# Design review: a nanobody against a DUF2695 protein

The starting design was a 125-residue nanobody modelled against a DUF2695 domain-containing protein from Planctomycetota.

Target sequence, possibly a single domain: MSDPKADARAKLGLSADQFKSLRAFLDGSSFKIKPVCDHSHTRTEEWAGRMGLDMEALVDVLKSMGGACDCKVLAQVTPDKFGW

Starting nanobody: QVQLVESGGGSVQAGGSLRLSCAASGSISGIDMMGWFRQAPGKEREGVAALTTRSGTTYYANSVKGRFTVSLDNAKNTVYLQMNSLKPEDTALYYCAAKELLISRDGSFSEKDYWGQGTQVTVSA

Predicted starting complex, target first:
């Protein structure tokens, strides 16, 4: 019997702390100006590059979880999906 | 270790334009975001416009969207704020700000903020 949240964590391939870091990086609240969605993964790819991760692989996983762009990653790929 | 120097403020009549400049110097390679804040007397400081230095994603407050444009000249390490269709309510002290985002592979995340001295923009009716 599989654990859906454990399966999701395994697919994501990030630690809880790395995932928290991605979400903080995508969140524009640091200047109190909400990011305008450009329907791309530009910020996710920038984060992945700085982390030394395969950015295409990460983006593909995030898309499969509803993260069709940076704004959808924040809205749809939420900690509760992973039990975090 | 980052210095930000603003220029370009001044007085203009409503409907006019101004361009603010913010030259960055020092250890600037780590800067992730640069942008503009403003504070009018008796009001809280508010974010106006910002951009990410590596990817060029821009952010605008609703009150300025369509009228202001933020841009970056990487060769000069200078961020600009082009302000068009100025209104009296745009009158404020405008600050340049920069943010360094410190991330590591283990997920550690922290921020460091740098601020300029501010430049006054006054828009008369």
């Amino acid at each position: 019997m599989s654990d859906p949240k454990a399966d999701a964590r395994a697919k994501l391939g990030l630690s809880a702390d790395q995932f928290k870091s991605l979400r903080a990086f995508l969140d524009g609240s640091s200047f109190k100006i909400k990011p305008v969605c450009d329907h791309s993964h530009t910020r996710t790819e920038e984060w992945a590059g700085r982390m030394g991760l395969d950015m295409e692989a990460l983006v593909d996983v995030l898309k499969s979880m509803g993260g069709a762009c940076d704004c959808k990653v924040l809205a749809q790929v939420t900690p509760d999906k992973f039990g975090w | 270790q980052v210095q930000l120097v603003e220029s370009g403020g001044g007085s203009v009549q409503a409907g006019g334009s101004l361009r603010l400049s913010c030259a960055a110097s020092g250890s600037i390679s780590g800067i992730d975001m640069m942008g503009w804040f403003r504070q009018a007397p008796g009001k809280e400081r508010e974010g106006v416009a910002a951009l990410t230095t590596r990817s060029g994603t821009t952010y605008y407050a609703n009150s300025v969207k369509g009228r202001f444009t933020v841009s970056l000249d990487n060769a000069k390490n200078t961020v600009y704020l082009q302000m068009n269709s100025l209104k009296p309510e745009d009158t404020a002290l405008y600050y340049c700000a920069a943010k360094e985002l410190l991330i590591s592979r283990d997920g550690s995340f922290s921020e460091k903020d740098y601020w300029g001295q501010g430049t006054q923009v006054t828009v008369s009716a």

All structures and binding effects here were computed, and none were measured. Numbering is sequential along each chain, without an antibody scheme.

The nanobody surrounded target F31 with M33, F37, A50, A97 and K99. In CDR1, D32 formed salt bridges with target R43 and R50. CDR2 lay along target I33 to P35, R43 and E46, while CDR3 covered helical target residues including S21, A24, F25 and M51. Each candidate was built on the reference, the best design up to that point.

## 1. G107H

G107 in CDR3 grazed target D17, Q18, S21 and M51. The binder bearing G107H was predicted to stick less well than the reference. It had no reliable pose, but an imidazole ring may have crowded this close approach.

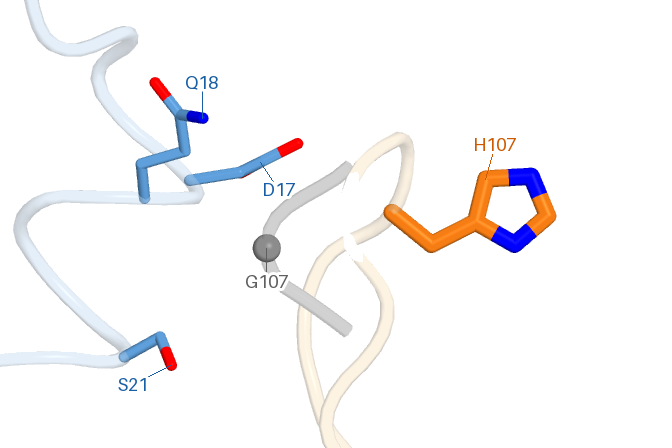
G107H near target D17, Q18 and S21, with the old side chain gray, the new one orange and target residues blue. Each close-up shows one of several predicted models, with close polar atoms joined by dashes; the description keeps to bonds found in a majority of the models.

## 2. D32S

D32 paired with target R43 and R50, though it also sat near the acidic target E46. With D32S, predicted binding weakened greatly. No dependable pose emerged. Neutral serine cannot form salt bridges, and their loss probably outweighed any relief from repulsion.

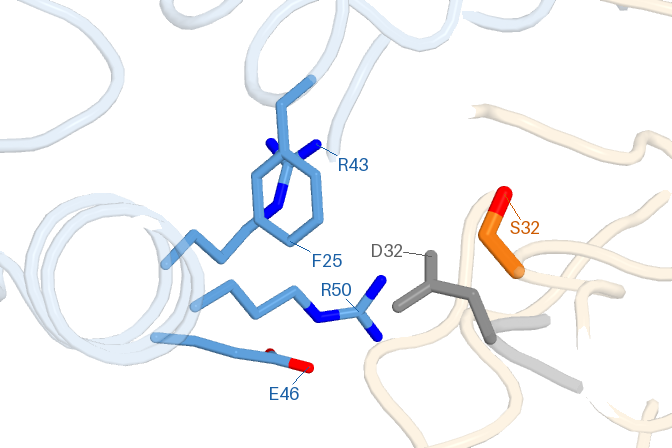
D32S with target F25, R43, E46 and R50.

## 3. D32G/T58S

D32 bridged the two target arginines, and T58 in CDR2 brushed target V36. The computed effect of D32G/T58S on affinity was detrimental. The pose was uncertain. Losing the carboxylate again was a plausible cause, though the mutations were not separated.

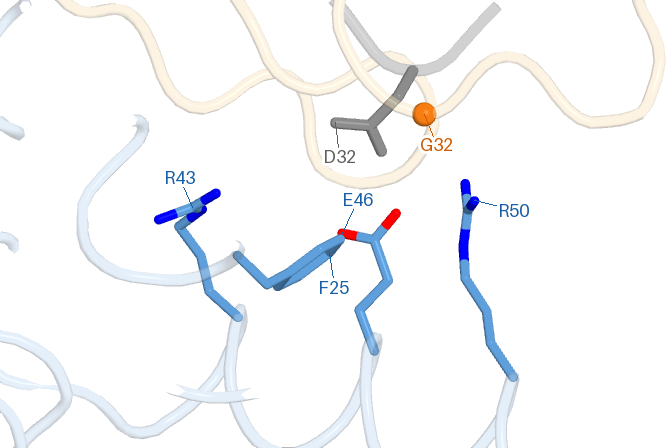
D32G with target F25, R43, E46 and R50.

## 4. G35S/K99F

G35 in CDR1 skimmed target F31, while K99 in CDR3 rested against target S30 and F31. For G35S/K99F, predicted binding moved downward. The candidate could not be placed reliably; either substitution might have crowded the target's ring.

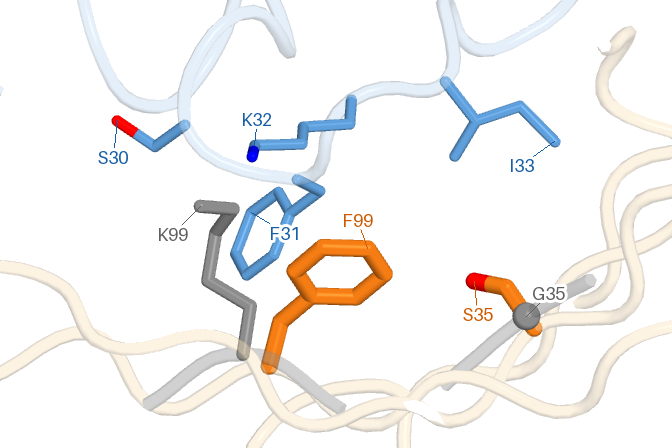
G35S/K99F with target S30, F31, K32 and I33.

## 5. F109E

F109 in CDR3 lay against target S21 and A24. The F109E variant's engagement with the target was predicted to fade. Its pose was unresolved, but a carboxylate, costly to strip of water, was probably a poor cover for this uncharged helix patch.

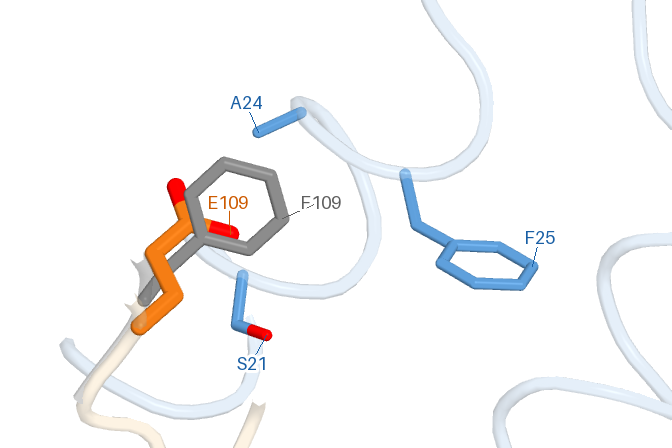
F109E with target S21, A24 and F25.

## 6. R105P

R105 in CDR3 made a backbone hydrogen bond to target Q18, and both touched target M51 and hydrogen-bonded to its backbone. The R105P binder was expected to stick about as well as the reference, and was not kept. Proline retained only the Q18 bond, while T58 gained a backbone hydrogen bond with target V36. The arginine's contacts seemed dispensable, or were compensated.

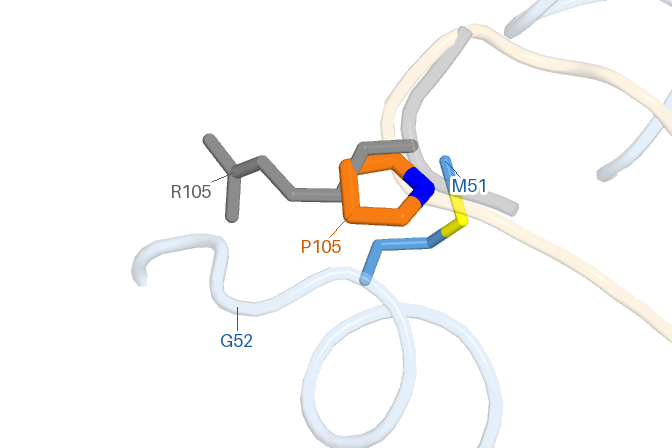
R105P with target M51 and G52.

## 7. M33T/G107M

M33 in CDR1 touched target F31, and G107 sat lightly against the patch around target Q18. With M33T/G107M, modelled binding weakened. T33 still met F31, M107 reached target Q18 and M51, and D32 and Y59 gained contacts around target S29. However, L101 lost its backbone hydrogen bond to target R50, and R105 lost its Q18 bond and M51 packing. Bulk at 107 may have displaced CDR3, although M33T could also have contributed.

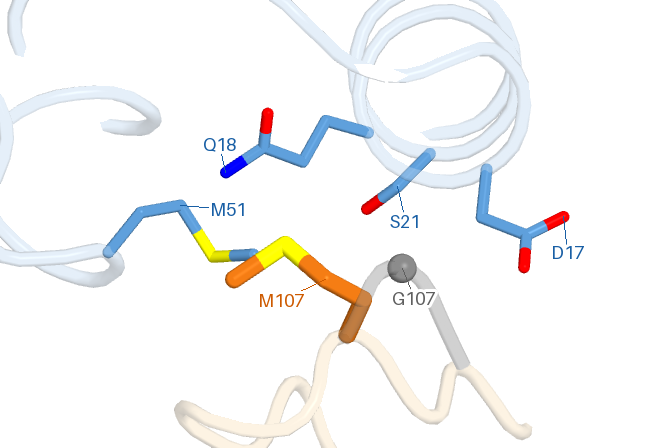
G107M with target D17, Q18, S21 and M51.

## 8. D113M

D113 in CDR3 had no lasting contact with the target. The predicted effect of D113M on affinity was beneficial, and this candidate became the reference. Methionine joined the residues around target F31, probably enclosing the ring better with a flexible, nonpolar chain. F37 also reached target K32, and K99 and R105 hydrogen-bonded to the backbones of target D27 and R50, respectively, although L101 lost its R50 bond.

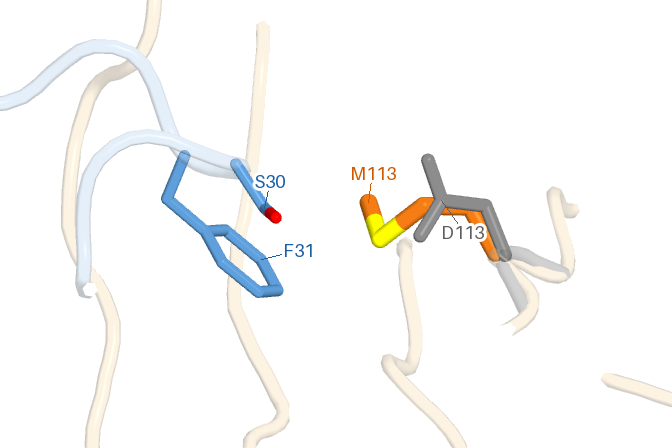
D113M with target S30 and F31, the old binder laid onto the new pose.

## 9. D32S/A50M

In the new reference, D32 paired with target R43, and A50 in CDR2 touched target F31. For D32S/A50M, predicted binding went sharply downward. No trustworthy pose was found. D32S had already been very costly alone, so little could be concluded about A50M.

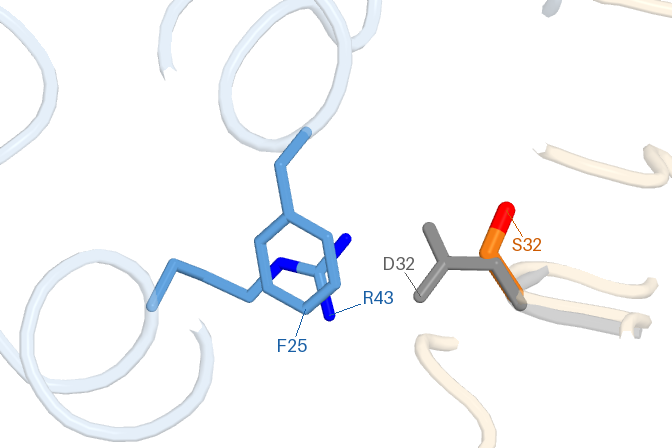
D32S with target F25 and R43, the variant laid onto the earlier design's pose.

## 10. M33I

M33 formed part of the wall around target F31. The M33I variant's engagement was expected to fade. Isoleucine still touched the ring, so the contacts did not explain the decline. A β-branched side chain, here as with threonine earlier, may have fitted less well than flexible methionine.

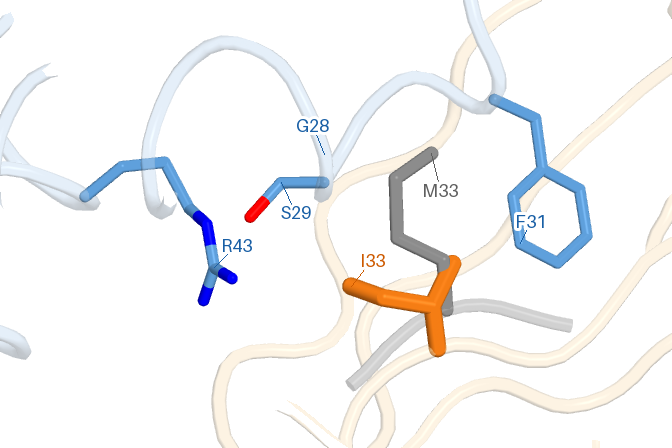
M33I with target G28, S29, F31 and R43.

## 11. A98G/R105N

A98 in CDR3 grazed target F31, while R105 hydrogen-bonded to target Q18 and R50 and leaned on target M51. The A98G/R105N binder was predicted to stick less well than the reference. G98 still grazed F31, but N105 only brushed Q18 and M51. Since proline had been tolerated at 105, losing arginine was not a clear explanation; glycine might also have loosened the loop's base.

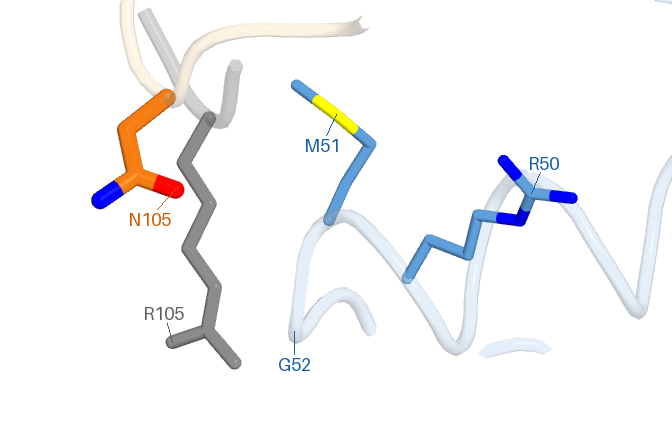
R105N with target R50, M51 and G52.

## 12. A97V

A97, at the base of CDR3, contacted target F31. With A97V, predicted binding held steady, and the reference stayed. Valine kept that contact, K99 touched F31, and M113 reached target S30. There was apparently room for a little more bulk, but no clear reward.

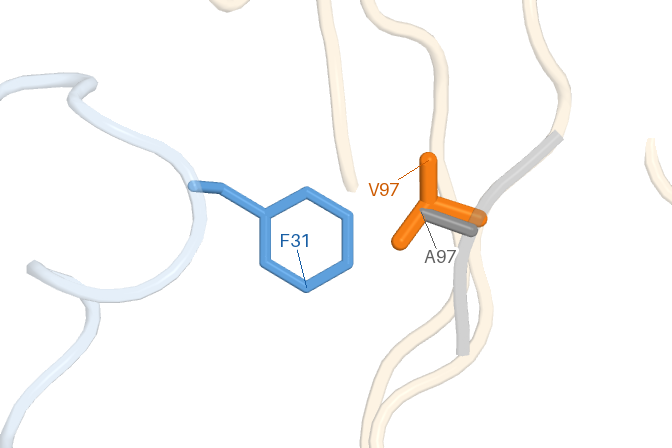
A97V with target F31.

## 13. S55T

S55 in CDR2 by then only skimmed target T42, R43 and E46. No appreciable effect on affinity was expected from S55T, which was not retained. Threonine settled against T42, but its extra methyl probably buried too little surface to matter.

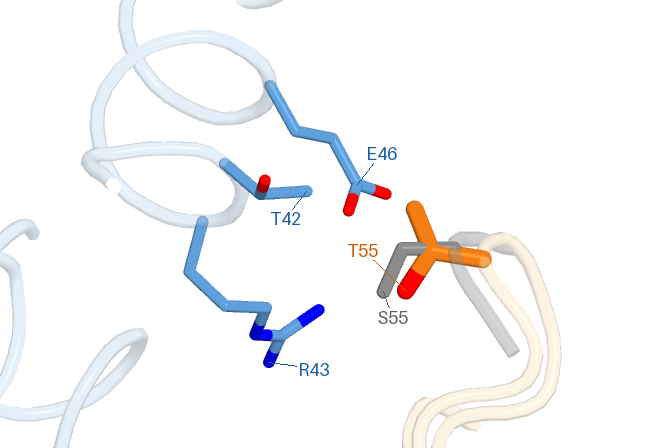
S55T with target T42, R43 and E46.

## 14. T57I

T57 in CDR2 made no consistent target contact. For T57I, predicted binding moved upward, and the candidate became the reference. Isoleucine lay against target T42 and R43. It kept threonine's branching while adding nonpolar reach, which plausibly suited the carbon-rich parts of those polar side chains.

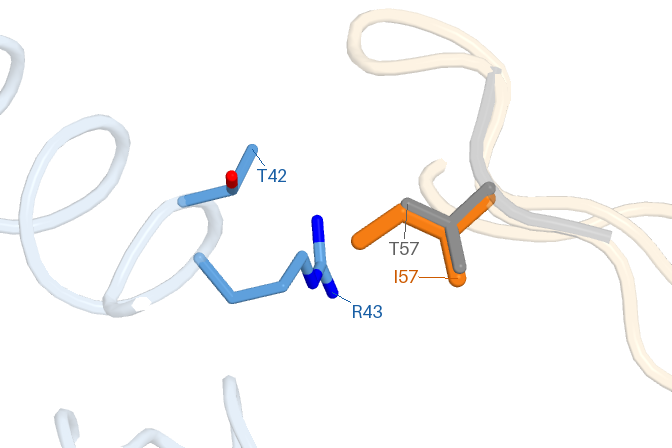
T57I with target T42 and R43.

## 15. L101F/I103V

In CDR3, L101 touched target F25, and I103 touched target F25 and R50. The L101F/I103V variant's engagement was predicted to intensify, making it the next reference. F101 covered target A24 and F25 and restored the backbone hydrogen bond to R50. V103 met target M51, and D32 gained contact with F25. A larger ring beside a smaller neighbor may have fitted these helices better, but neither mutation was tested alone.

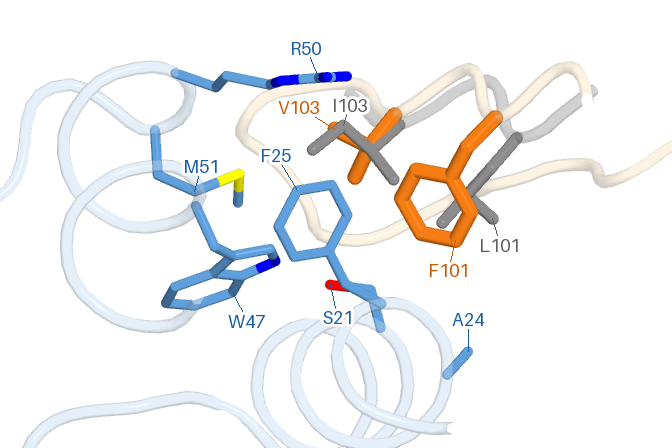
L101F/I103V with target S21, A24, F25, W47, R50 and M51.

## 16. G35L

G35 lay at the margin of target F31. The G35L binder was predicted to stick less well than the reference. Leucine reached the ring and V103 gained target R50, but F37, A50 and Y59 lost contact with target K32, F31 and I33, respectively. As serine may have done earlier, the side chain probably took space the target needed.

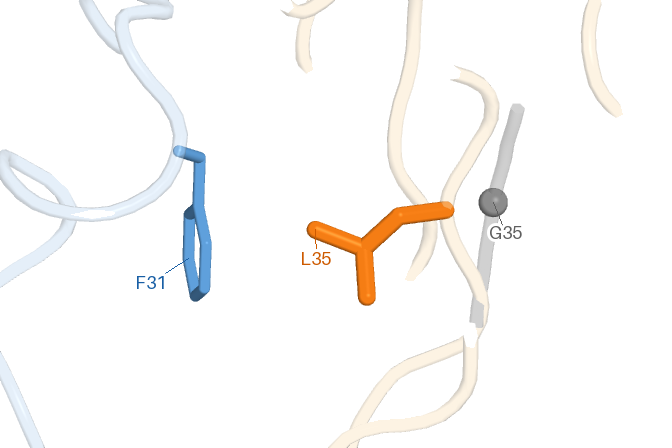
G35L with target F31.

## 17. S55D

S55 remained in light contact with target T42, R43 and E46. With S55D, computed binding weakened. Aspartate touched T42 and formed a salt bridge with R43, but also approached the negative E46. D32 no longer sat close to E46, and F101 lost its bond to target R50. Repulsion and rearrangement may have outweighed the new bridge at a position that tolerated neutral threonine.

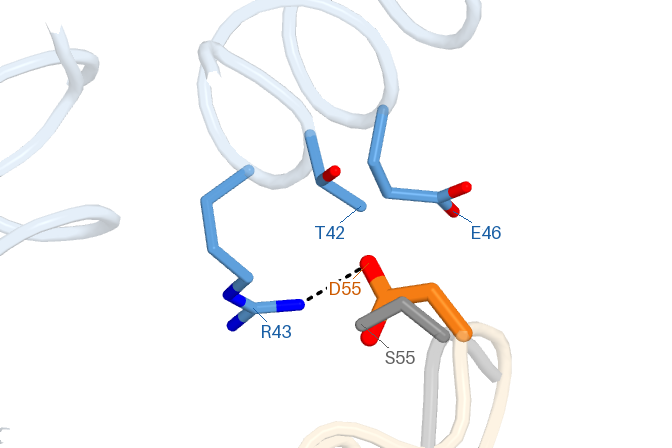
S55D with target T42, R43 and E46.

## 18. S104I

S104 in CDR3 brushed target M51. The predicted effect of S104I on affinity was negligible, and the reference stayed. Isoleucine likewise only brushed M51, although V103 gained target R50. The added bulk probably found little to bury against.

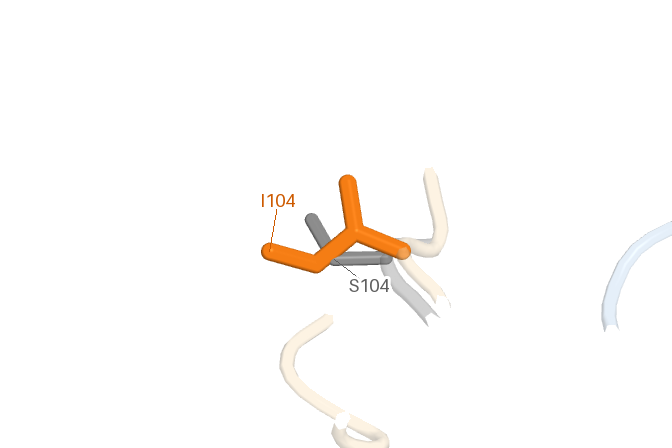
S104I, with no target residue close enough to be drawn.

## 19. S104G/E111Y

S104 bordered target M51, and E111, also in CDR3, grazed target A24 and S30. For S104G/E111Y, predicted binding moved downward. G104 stayed marginal, Y111 only skimmed S30, and V103 gained target R50. These contacts offered no clear cause, and the two mutations were not isolated.

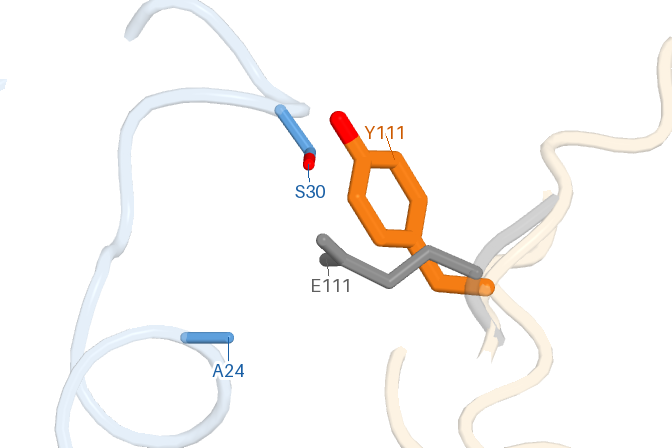
E111Y with target A24 and S30.

## What the target wants from a binder

The best design was candidate 15, carrying T57I/L101F/I103V/D113M. It had a confidently modelled interface and was predicted to bind far better than the start.

Final sequence: QVQLVESGGGSVQAGGSLRLSCAASGSISGIDMMGWFRQAPGKEREGVAALTTRSGITYYANSVKGRFTVSLDNAKNTVYLQMNSLKPEDTALYYCAAKEFLVSRDGSFSEKMYWGQGTQVTVSA

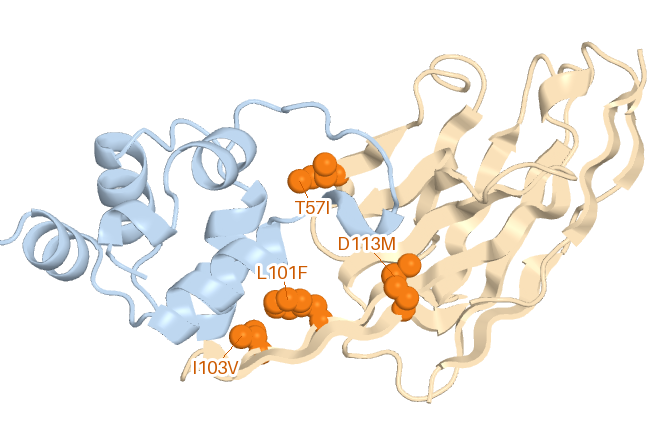
The final complex, with the target pale blue, the binder pale orange and side chains that differ from the start as orange spheres.

The predictions favored a nonpolar enclosure for target F31, built from binder M33, F37, A50, A97 and M113, with glycine leaving room at 35. They also favored aspartate at binder position 32, facing target R43 and R50: every candidate that removed it fared worse. Along the target's helices they preferred hydrophobic cover, with binder I57 against T42 and R43, the F101/V103 pair against A24, F25 and M51, and F109 against K20, S21 and A24.

The predictions argued against bulk at binder positions 35 and 107, β-branching at 33, and acids at 55 and 109. S55T, A97V, S104I and R105P were tolerated without clear benefit. Added contacts alone were a poor guide, since G35L and S55D each made new ones while others were lost, and predicted binding fell.